Changing a minibinder one residue at a time against a YKOF-related protein

The site on this YKOF-related family protein from Staphylococcaceae posed a mixed chemical problem. A helix, neighbouring strands and their loops presented aliphatic and aromatic side chains among charged and polar groups. A binder had to cover the greasy surface while paying for any polar group it took away from water.

Target sequence: MTKENAAVREAGAQFNLSVMSDDFAEVILGALDAVETKKVWMKTDDVATAATGSIADVFDVVKAIYLHAAKTGLHVEMSGNIVLGGCNTGEDENDRKEIRLNEETSSQISQQAGCRFSIYPLGEAGYIEKITKSVEKLPDYGVEVSMAPFATRIDGEVNDIFKALETTFTEIQETSAHVVMPFTISCNSPSNR

The starting design was a helical minibinder of 63 residues: SRKLTKEEIFSLMRQAAAADPEGFEAYLAEGGDKEVYESLGMTQEEFLAEARAMFEELMRQMQ

Backbone model:
Amino acid sequence: MTKENAAVREAGAQFNLSVMSDDFAEVILGALDAVETKKVWMKTDDVATAATGSIADVFDVVKAIYLHAAKTGLHVEMSGNIVLGGCNTGEDENDRKEIRLNEETSSQISQQAGCRFSIYPLGEAGYIEKITKSVEKLPDYGVEVSMAPFATRIDGEVNDIFKALETTFTEIQETSAHVVMPFTISCNSPSNR
Amino acid sequence: SRKLTKEEIFSLMRQAAAADPEGFEAYLAEGGDKEVYESLGMTQEEFLAEARAMFEELMRQMQ
Repeated sequence: MTKENAAVREAGAQFNLSVMSDDFAEVILGALDAVETKKVWMKTDDVATAATGSIADVFDVVKAIYLHAAKTGLHVEMSGNIVLGGCNTGEDENDRKEIRLNEETSSQISQQAGCRFSIYPLGEAGYIEKITKSVEKLPDYGVEVSMAPFATRIDGEVNDIFKALETTFTEIQETSAHVVMPFTISCNSPSNR
Repeated sequence: SRKLTKEEIFSLMRQAAAADPEGFEAYLAEGGDKEVYESLGMTQEEFLAEARAMFEELMRQMQ
């Protein structure tokens, strides 16, 4: 990574939140209102929500949004991708106490879920070794790991799932110029009854 | 942590190849990852032959 790229540690997320209820709009709006978003740029339209900020703050906000919707007990699905890019929001902000503003509140929400993700680094030899080592660490975060078509599946607490996703993304982006991590997370699905 | 099986490692390779076929071709041309194929008890030649077979099958399925 060049010196210029090393100074840019911003991630972007684009995601859709689906709540399987006639009250879906109230649940989605309530989840968005419950989350502290001042550390990220965020925009919601009629298709999706986009967020950019530091890696830590993007994952913090996306996790918090999901947890606040999921605590209703409804079937909640989120799908989207995390990408490397954007402008630097402050390198020192990641090392200070004013990051992950939703961490304490999120830690109070317990929710089991299943997640599929993939990670697509571009143009680097030796990539498979790094992904292999990253995936081998995933059970240490309290998730169960399995393989699905075109994706890695992890199952466990939402807080653990997002820690696993963030750790994997962070390790891979250290050595890749372009990273895309698509994911889908689902809780309380009728197919799991 | 736990060690990944051969099937799991090839699943990760399949994900990478599907997303970036040209980058995966380059990965094979550079001989793969020594640490990866040695962890599986494979020679480089065995690893590359199997990885190429997987890649060619994947490319046929994606057409």

All structures and outcomes here were computed by modelling the complex, and none was confirmed by experiment. Each variant carried one change and was compared with the parent sequence, meaning the best design up to that point. Residues numbered above 100 belong to the target, and the others to the binder.

The first variant carried A16Q, in the binder's first helix, where alanine touched only target Y127. Predicted binding became far stronger, and the change was kept. The glutamine lay against Y120, Y127, I128 and I131 and formed a hydrogen bond to the backbone of I119. It probably filled space that alanine had left empty while bringing its amide to a polar partner.

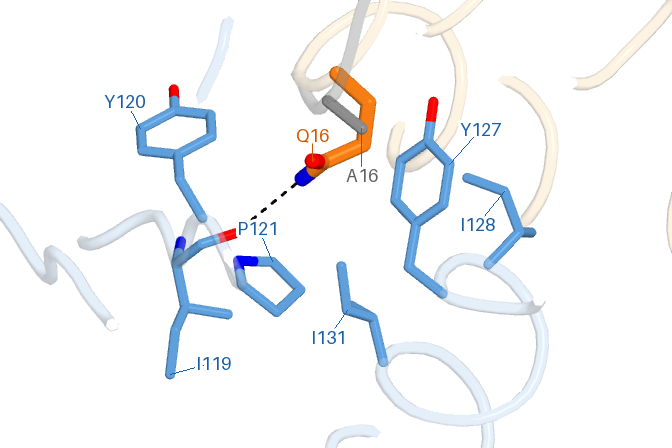
A16Q, with the old side chain in gray, the new one in orange, and target I119, Y120, P121, Y127, I128 and I131 in blue. Throughout, dashed lines are the polar contacts of just the one model drawn; a bond that most other predictions lack is treated as absent in the text.

S1D altered the binder's first residue, whose backbone was hydrogen-bonded to target D140. The variant was predicted to bind more weakly, so serine stayed. That bond disappeared, as did one from binder R2 to the backbone of target V145. The new carboxylate sat close to D140, suggesting that repulsion had unsettled this end of the chain.

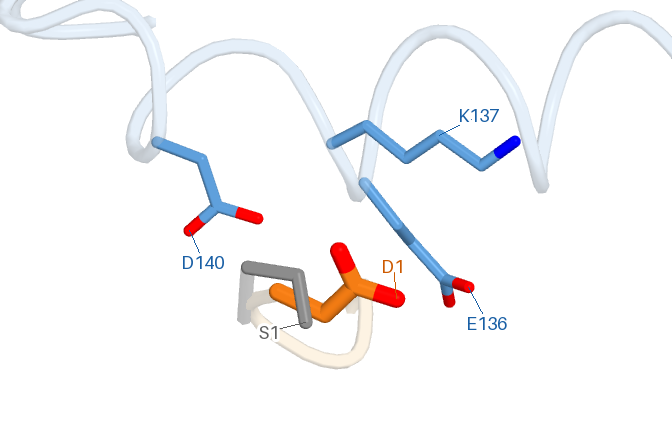
S1D beside target E136, K137 and D140.

L12V shortened a leucine in the first helix that rested on target I131, T132, V135 and M147. Predicted binding weakened, and the change was dropped. Valine still met I131 and T132 but no longer reached V135 or M147, so the length of leucine appeared necessary to span this largely hydrophobic patch.

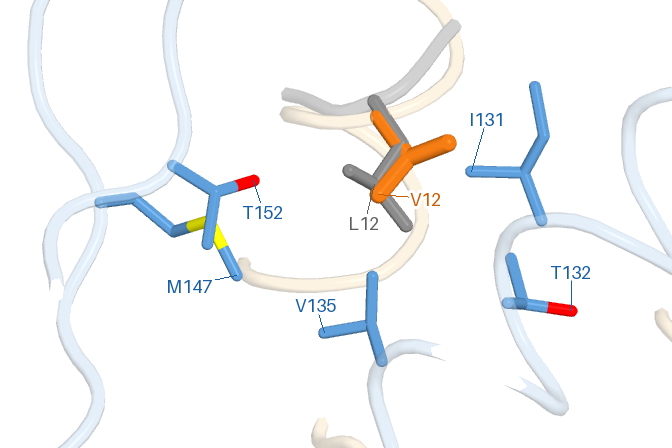
L12V with target I131, T132, V135, M147 and T152.

Next door, S11L replaced a serine that lay against target M147. Binding was weaker in the prediction, and serine was retained. Leucine added contact with P149, and binder D33 gained a hydrogen bond to the backbone of I128, but the bonds from R2 to V145 and from Q15 to T152 were lost. The bulkier side chain may have shifted the binder enough to cost more than it supplied.

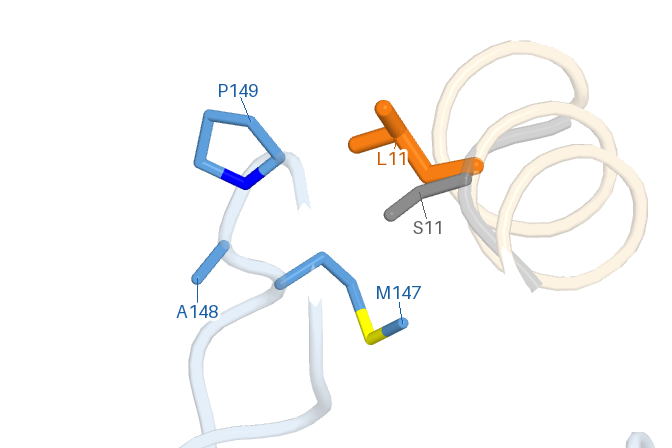
S11L near target M147, A148 and P149.

R2P changed an arginine in the binder's opening loop that made a backbone-to-backbone hydrogen bond with target E136 and also bonded to the backbone of V145. The result was far weaker predicted binding, and arginine remained. Proline only grazed E136, S1 rearranged its hydrogen bonds, and L12 drew away from T132. Proline has neither a backbone NH nor a side-chain donor, and it restricts the shape of a loop, any of which could have contributed.

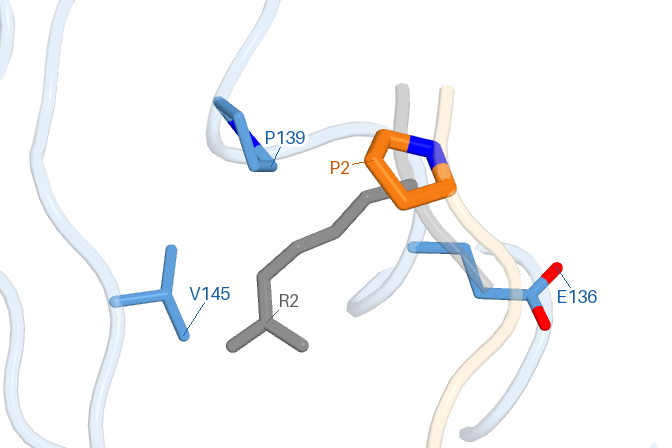
R2P with target E136, P139 and V145.

In the same loop, L4V replaced a leucine that nestled against target T132, V135 and E136 while its backbone bonded to E136. Predicted binding fell sharply, so the parent sequence stood. Valine touched the same residues but lost the backbone bond. R2 also let go of V145, and L12 of T132 and M147, although Q15 gained a bond to S118. A shorter, beta-branched residue apparently seated the loop differently, with effects reaching into the helix.

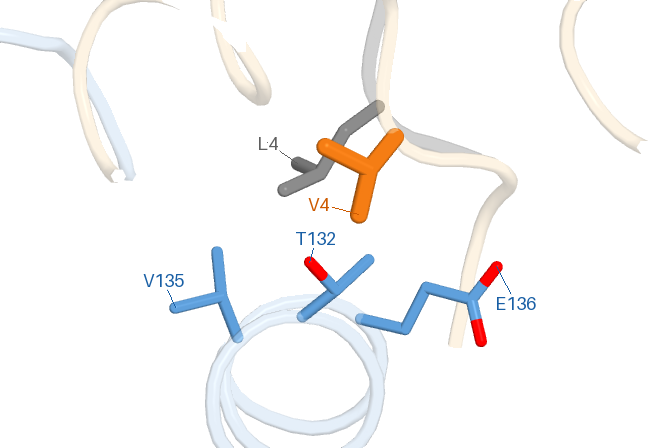
L4V against target T132, V135 and E136.

D33K reversed a charge in the loop between the binder's second and third helices. The aspartate touched target G126 and E129 and was hydrogen-bonded to the E129 backbone, despite their like charges. The variant was predicted to bind far more weakly and was set aside. Lysine kept only the G126 contact, and a new bond from Q15 to S118 did not compensate. Backbone NH groups near the start of a helix, where E129 lay, often need an acceptor, and providing one probably mattered more than relieving repulsion.

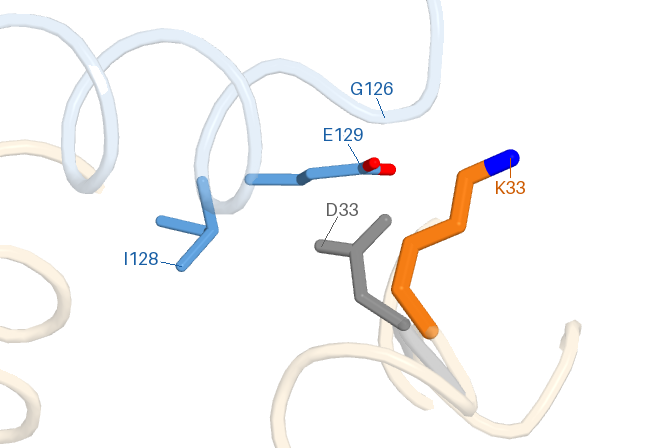
D33K beside target G126, I128 and E129.

G23Q added a side chain in the second helix, where glycine had only brushed target Y127. Predicted binding was stronger, and Q23 joined Q16 in the parent sequence. The glutamine leaned on Y127 and formed hydrogen bonds to the backbone at P121 and G123, while L12 lost its contact with T132. The gain plausibly came from engaging a target loop that glycine could not reach, perhaps helped by glutamine's greater preference for helices.

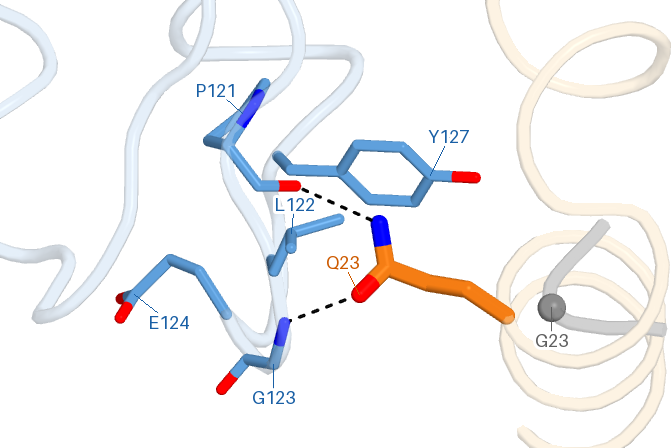
G23Q with target P121, L122, G123, E124 and Y127.

S39R lengthened a residue in the third helix that had no consistent contact with the target. Predicted binding was essentially unchanged, and the change was not adopted. Arginine did form a salt bridge with target E136. Such pairs often yield little near a protein surface, where shedding water and immobilizing a long side chain can offset the attraction.

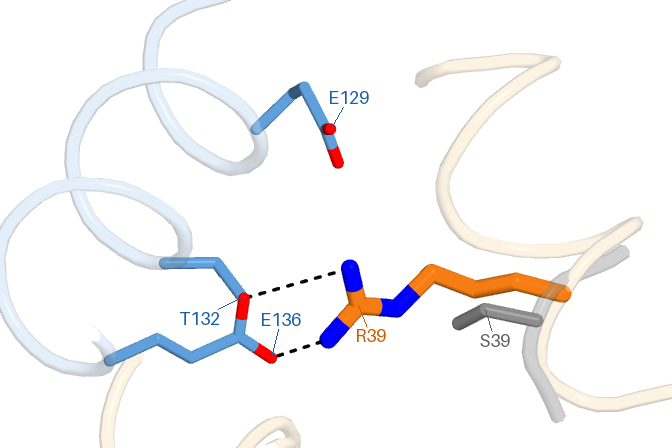
S39R near target E129, T132 and E136.

D33L put a nonpolar side chain of similar size in place of the aspartate that touched target G126 and bonded to the E129 backbone. This made predicted binding far weaker, and aspartate was kept. Leucine lay against I128 and E129, but its side chain could not accept a hydrogen bond. Binder Q23 also lost its bonds to P121 and G123, suggesting that D33 helped position the neighbouring part of the interface.

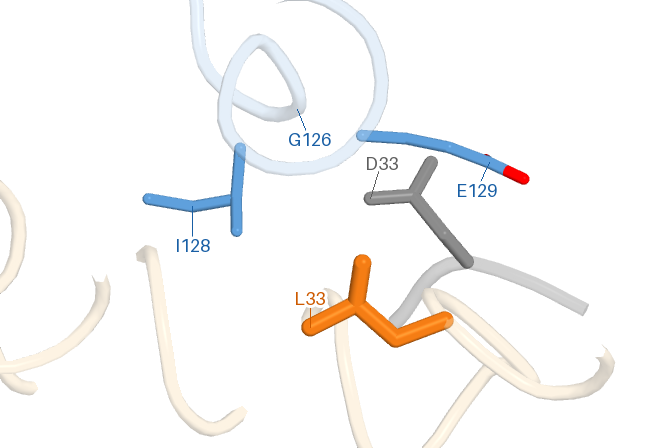
D33L with target G126, I128 and E129.

D33Y placed an aromatic ring at that position, again removing the carboxylate held at the target's E129 backbone. Predicted binding was much weaker, leaving the parent sequence as it was. Tyrosine touched only I128. Binder Q23 and Y27 traded contact with Y127 for A125, and Q23 lost its bond to P121. The ring seemed to displace the second helix without replacing the aspartate's hydrogen bond.

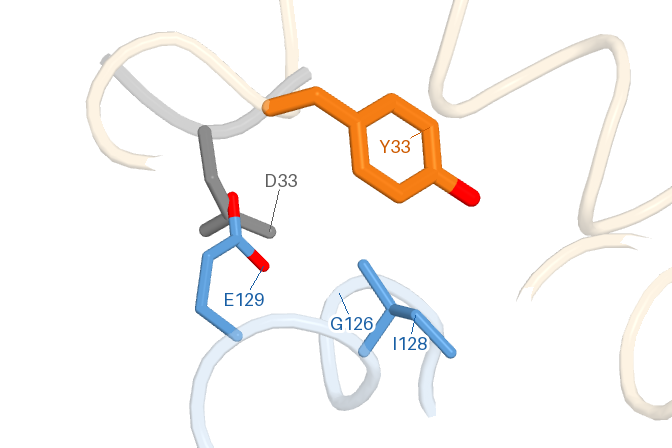
D33Y alongside target G126, I128 and E129.

D20H changed the loop after the first helix, where aspartate made only glancing contact with target L122. The variant showed stronger predicted binding and became the parent sequence. Histidine settled against Y120 and L122, while Q15 gained a hydrogen bond to S118 and V36 gained contact with I128. A largely neutral ring probably suited these aromatic and aliphatic neighbours better than a small charged group.

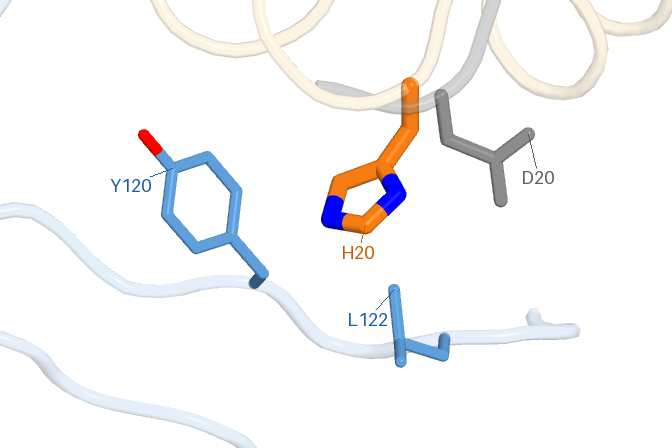
D20H next to target Y120 and L122.

I9V trimmed one carbon from an isoleucine in the first helix that touched target T132. Predicted binding stayed about level, and isoleucine was retained. Valine preserved the contact, and L12 regained its own with T132. The extra carbon therefore seemed to contribute little.

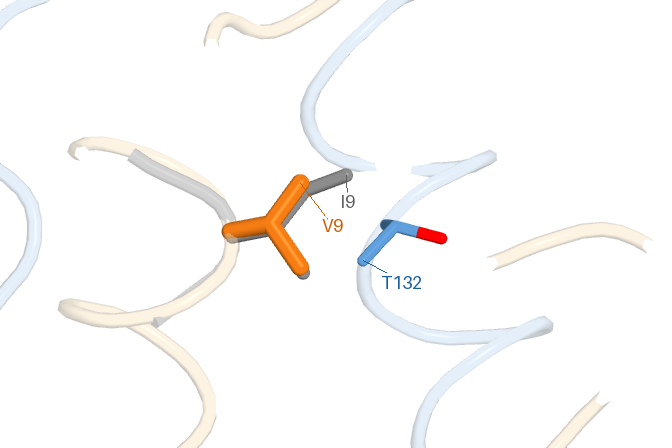
I9V beside target T132.

D33S exchanged the aspartate lying against target G126 and E129 for a small, neutral, polar residue. Weaker predicted binding followed, and the change was discarded. Serine only skimmed I128 and E129, with no bond to the backbone, and V36 lost contact with I128. The penalty was milder than for lysine, leucine or tyrosine, perhaps because serine added no bulk, although the parent sequences differed. Every replacement lacked the bond to E129, making that the likeliest common cause.

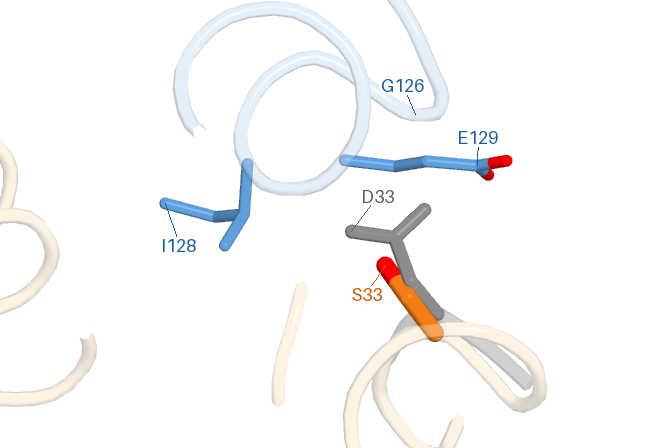
D33S near target G126, I128 and E129.

Q16I substituted a hydrophobic residue for the glutamine that bonded to the target's I119 backbone and touched Y120, Y127, I128 and I131. Predicted binding dropped steeply, so glutamine stayed. Isoleucine reached only Y120 and Y127, and binder Q23 lost its bond to G123 while gaining a backbone bond to Y127. Together with the alanine result, this suggested that the position needed both reach and a polar tip.

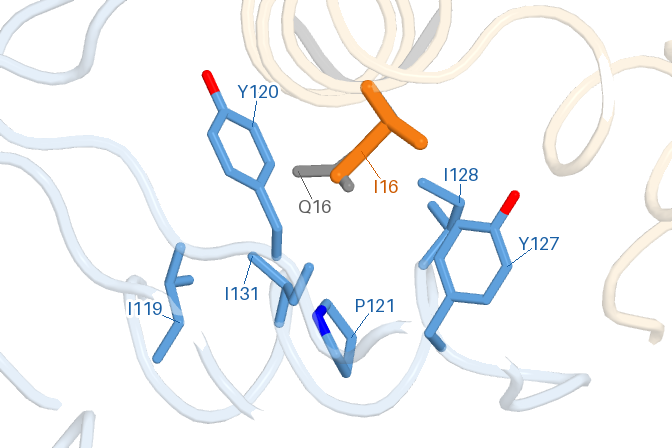
Q16I among target I119, Y120, P121, Y127, I128 and I131.

E8Q removed the charge from a glutamate in the first helix that rested on target M147. The prediction was for weaker binding, and glutamate was kept. Glutamine still touched M147, so the local contacts did not explain the result. R2 did lose its bond to the V145 backbone, which may point to an indirect effect on the opening loop.

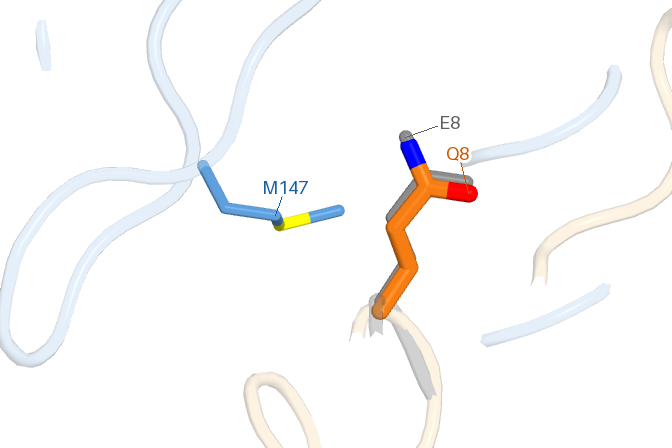
E8Q with target M147.

L4V was then made in the parent sequence that now included H20 and Q23. Leucine still lay on target T132, V135 and E136, with its backbone bonded to E136. Predicted binding was again far weaker, and leucine remained. This time the binder could not be placed reliably on the target, so no new contacts could be read. The gains elsewhere had apparently not made L4 dispensable.

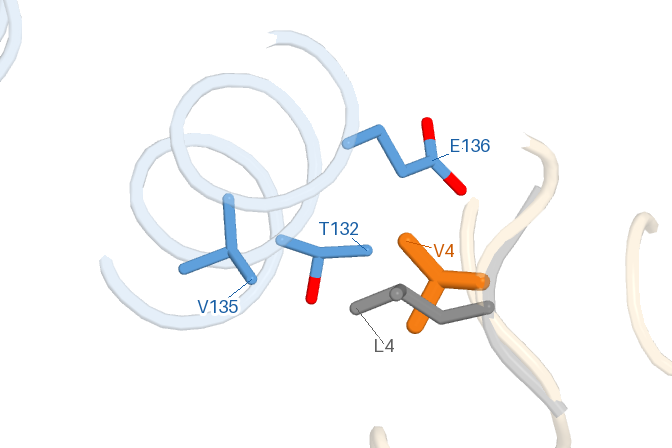
L4V laid onto the earlier design's pose, with target T132, V135 and E136.

Q23G restored the original glycine, removing a side chain that bonded to the target backbone at P121 and G123 and now touched both L122 and Y127. Predicted binding became far weaker, and glutamine was retained. Glycine kept only a faint contact with Y127, and renewed contact between L12 and T132 did not compensate. The reversal supported the inference that Q23 helped by holding the target loop.

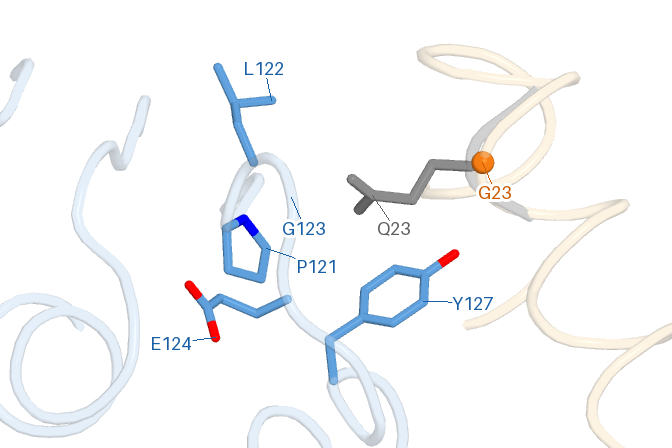
Q23G with target P121, L122, G123, E124 and Y127.

The best design combined A16Q, D20H and G23Q. Its interface was modelled with confidence, and its predicted binding was far stronger than that of the starting design.

Final sequence: SRKLTKEEIFSLMRQQAAAHPEQFEAYLAEGGDKEVYESLGMTQEEFLAEARAMFEELMRQMQ

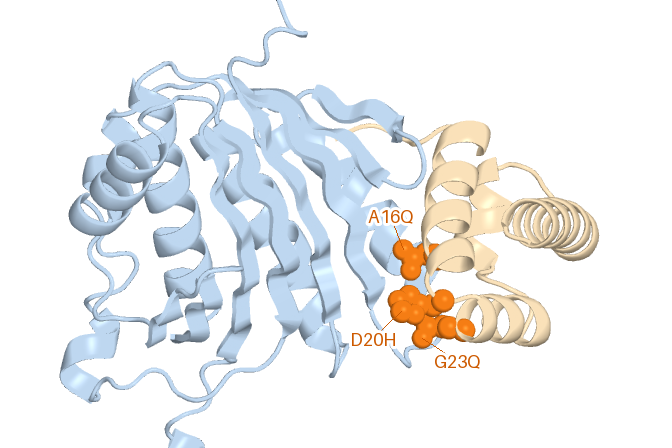
The final complex, with the target in pale blue, the binder in pale orange, and the side chains that differ from the start as orange spheres.

Against this target, the predictions favored polar side chains that reached the target's backbone. Glutamine at binder position 16 bonded to I119 while filling the space beside Y120 and Y127, glutamine at 23 held the loop at P121 and G123, and aspartate at 33 bonded to E129 despite the nearby negative charge. They also favored histidine at 20 against Y120 and L122, and the full length of leucine at 4 and 12 along the target helix around V135. At the start of the chain, they preferred S1, R2 and E8, with the opening loop's hydrogen bonds intact.

Valine at 9 and arginine at 39 made little predicted difference. The changes to avoid, according to the predictions, were an acid at position 1 beside target D140, proline at 2, valine at 4 or 12, leucine at 11, and any of the tested residues at 16, 23 or 33 that gave up the hydrogen bonds to the target's backbone.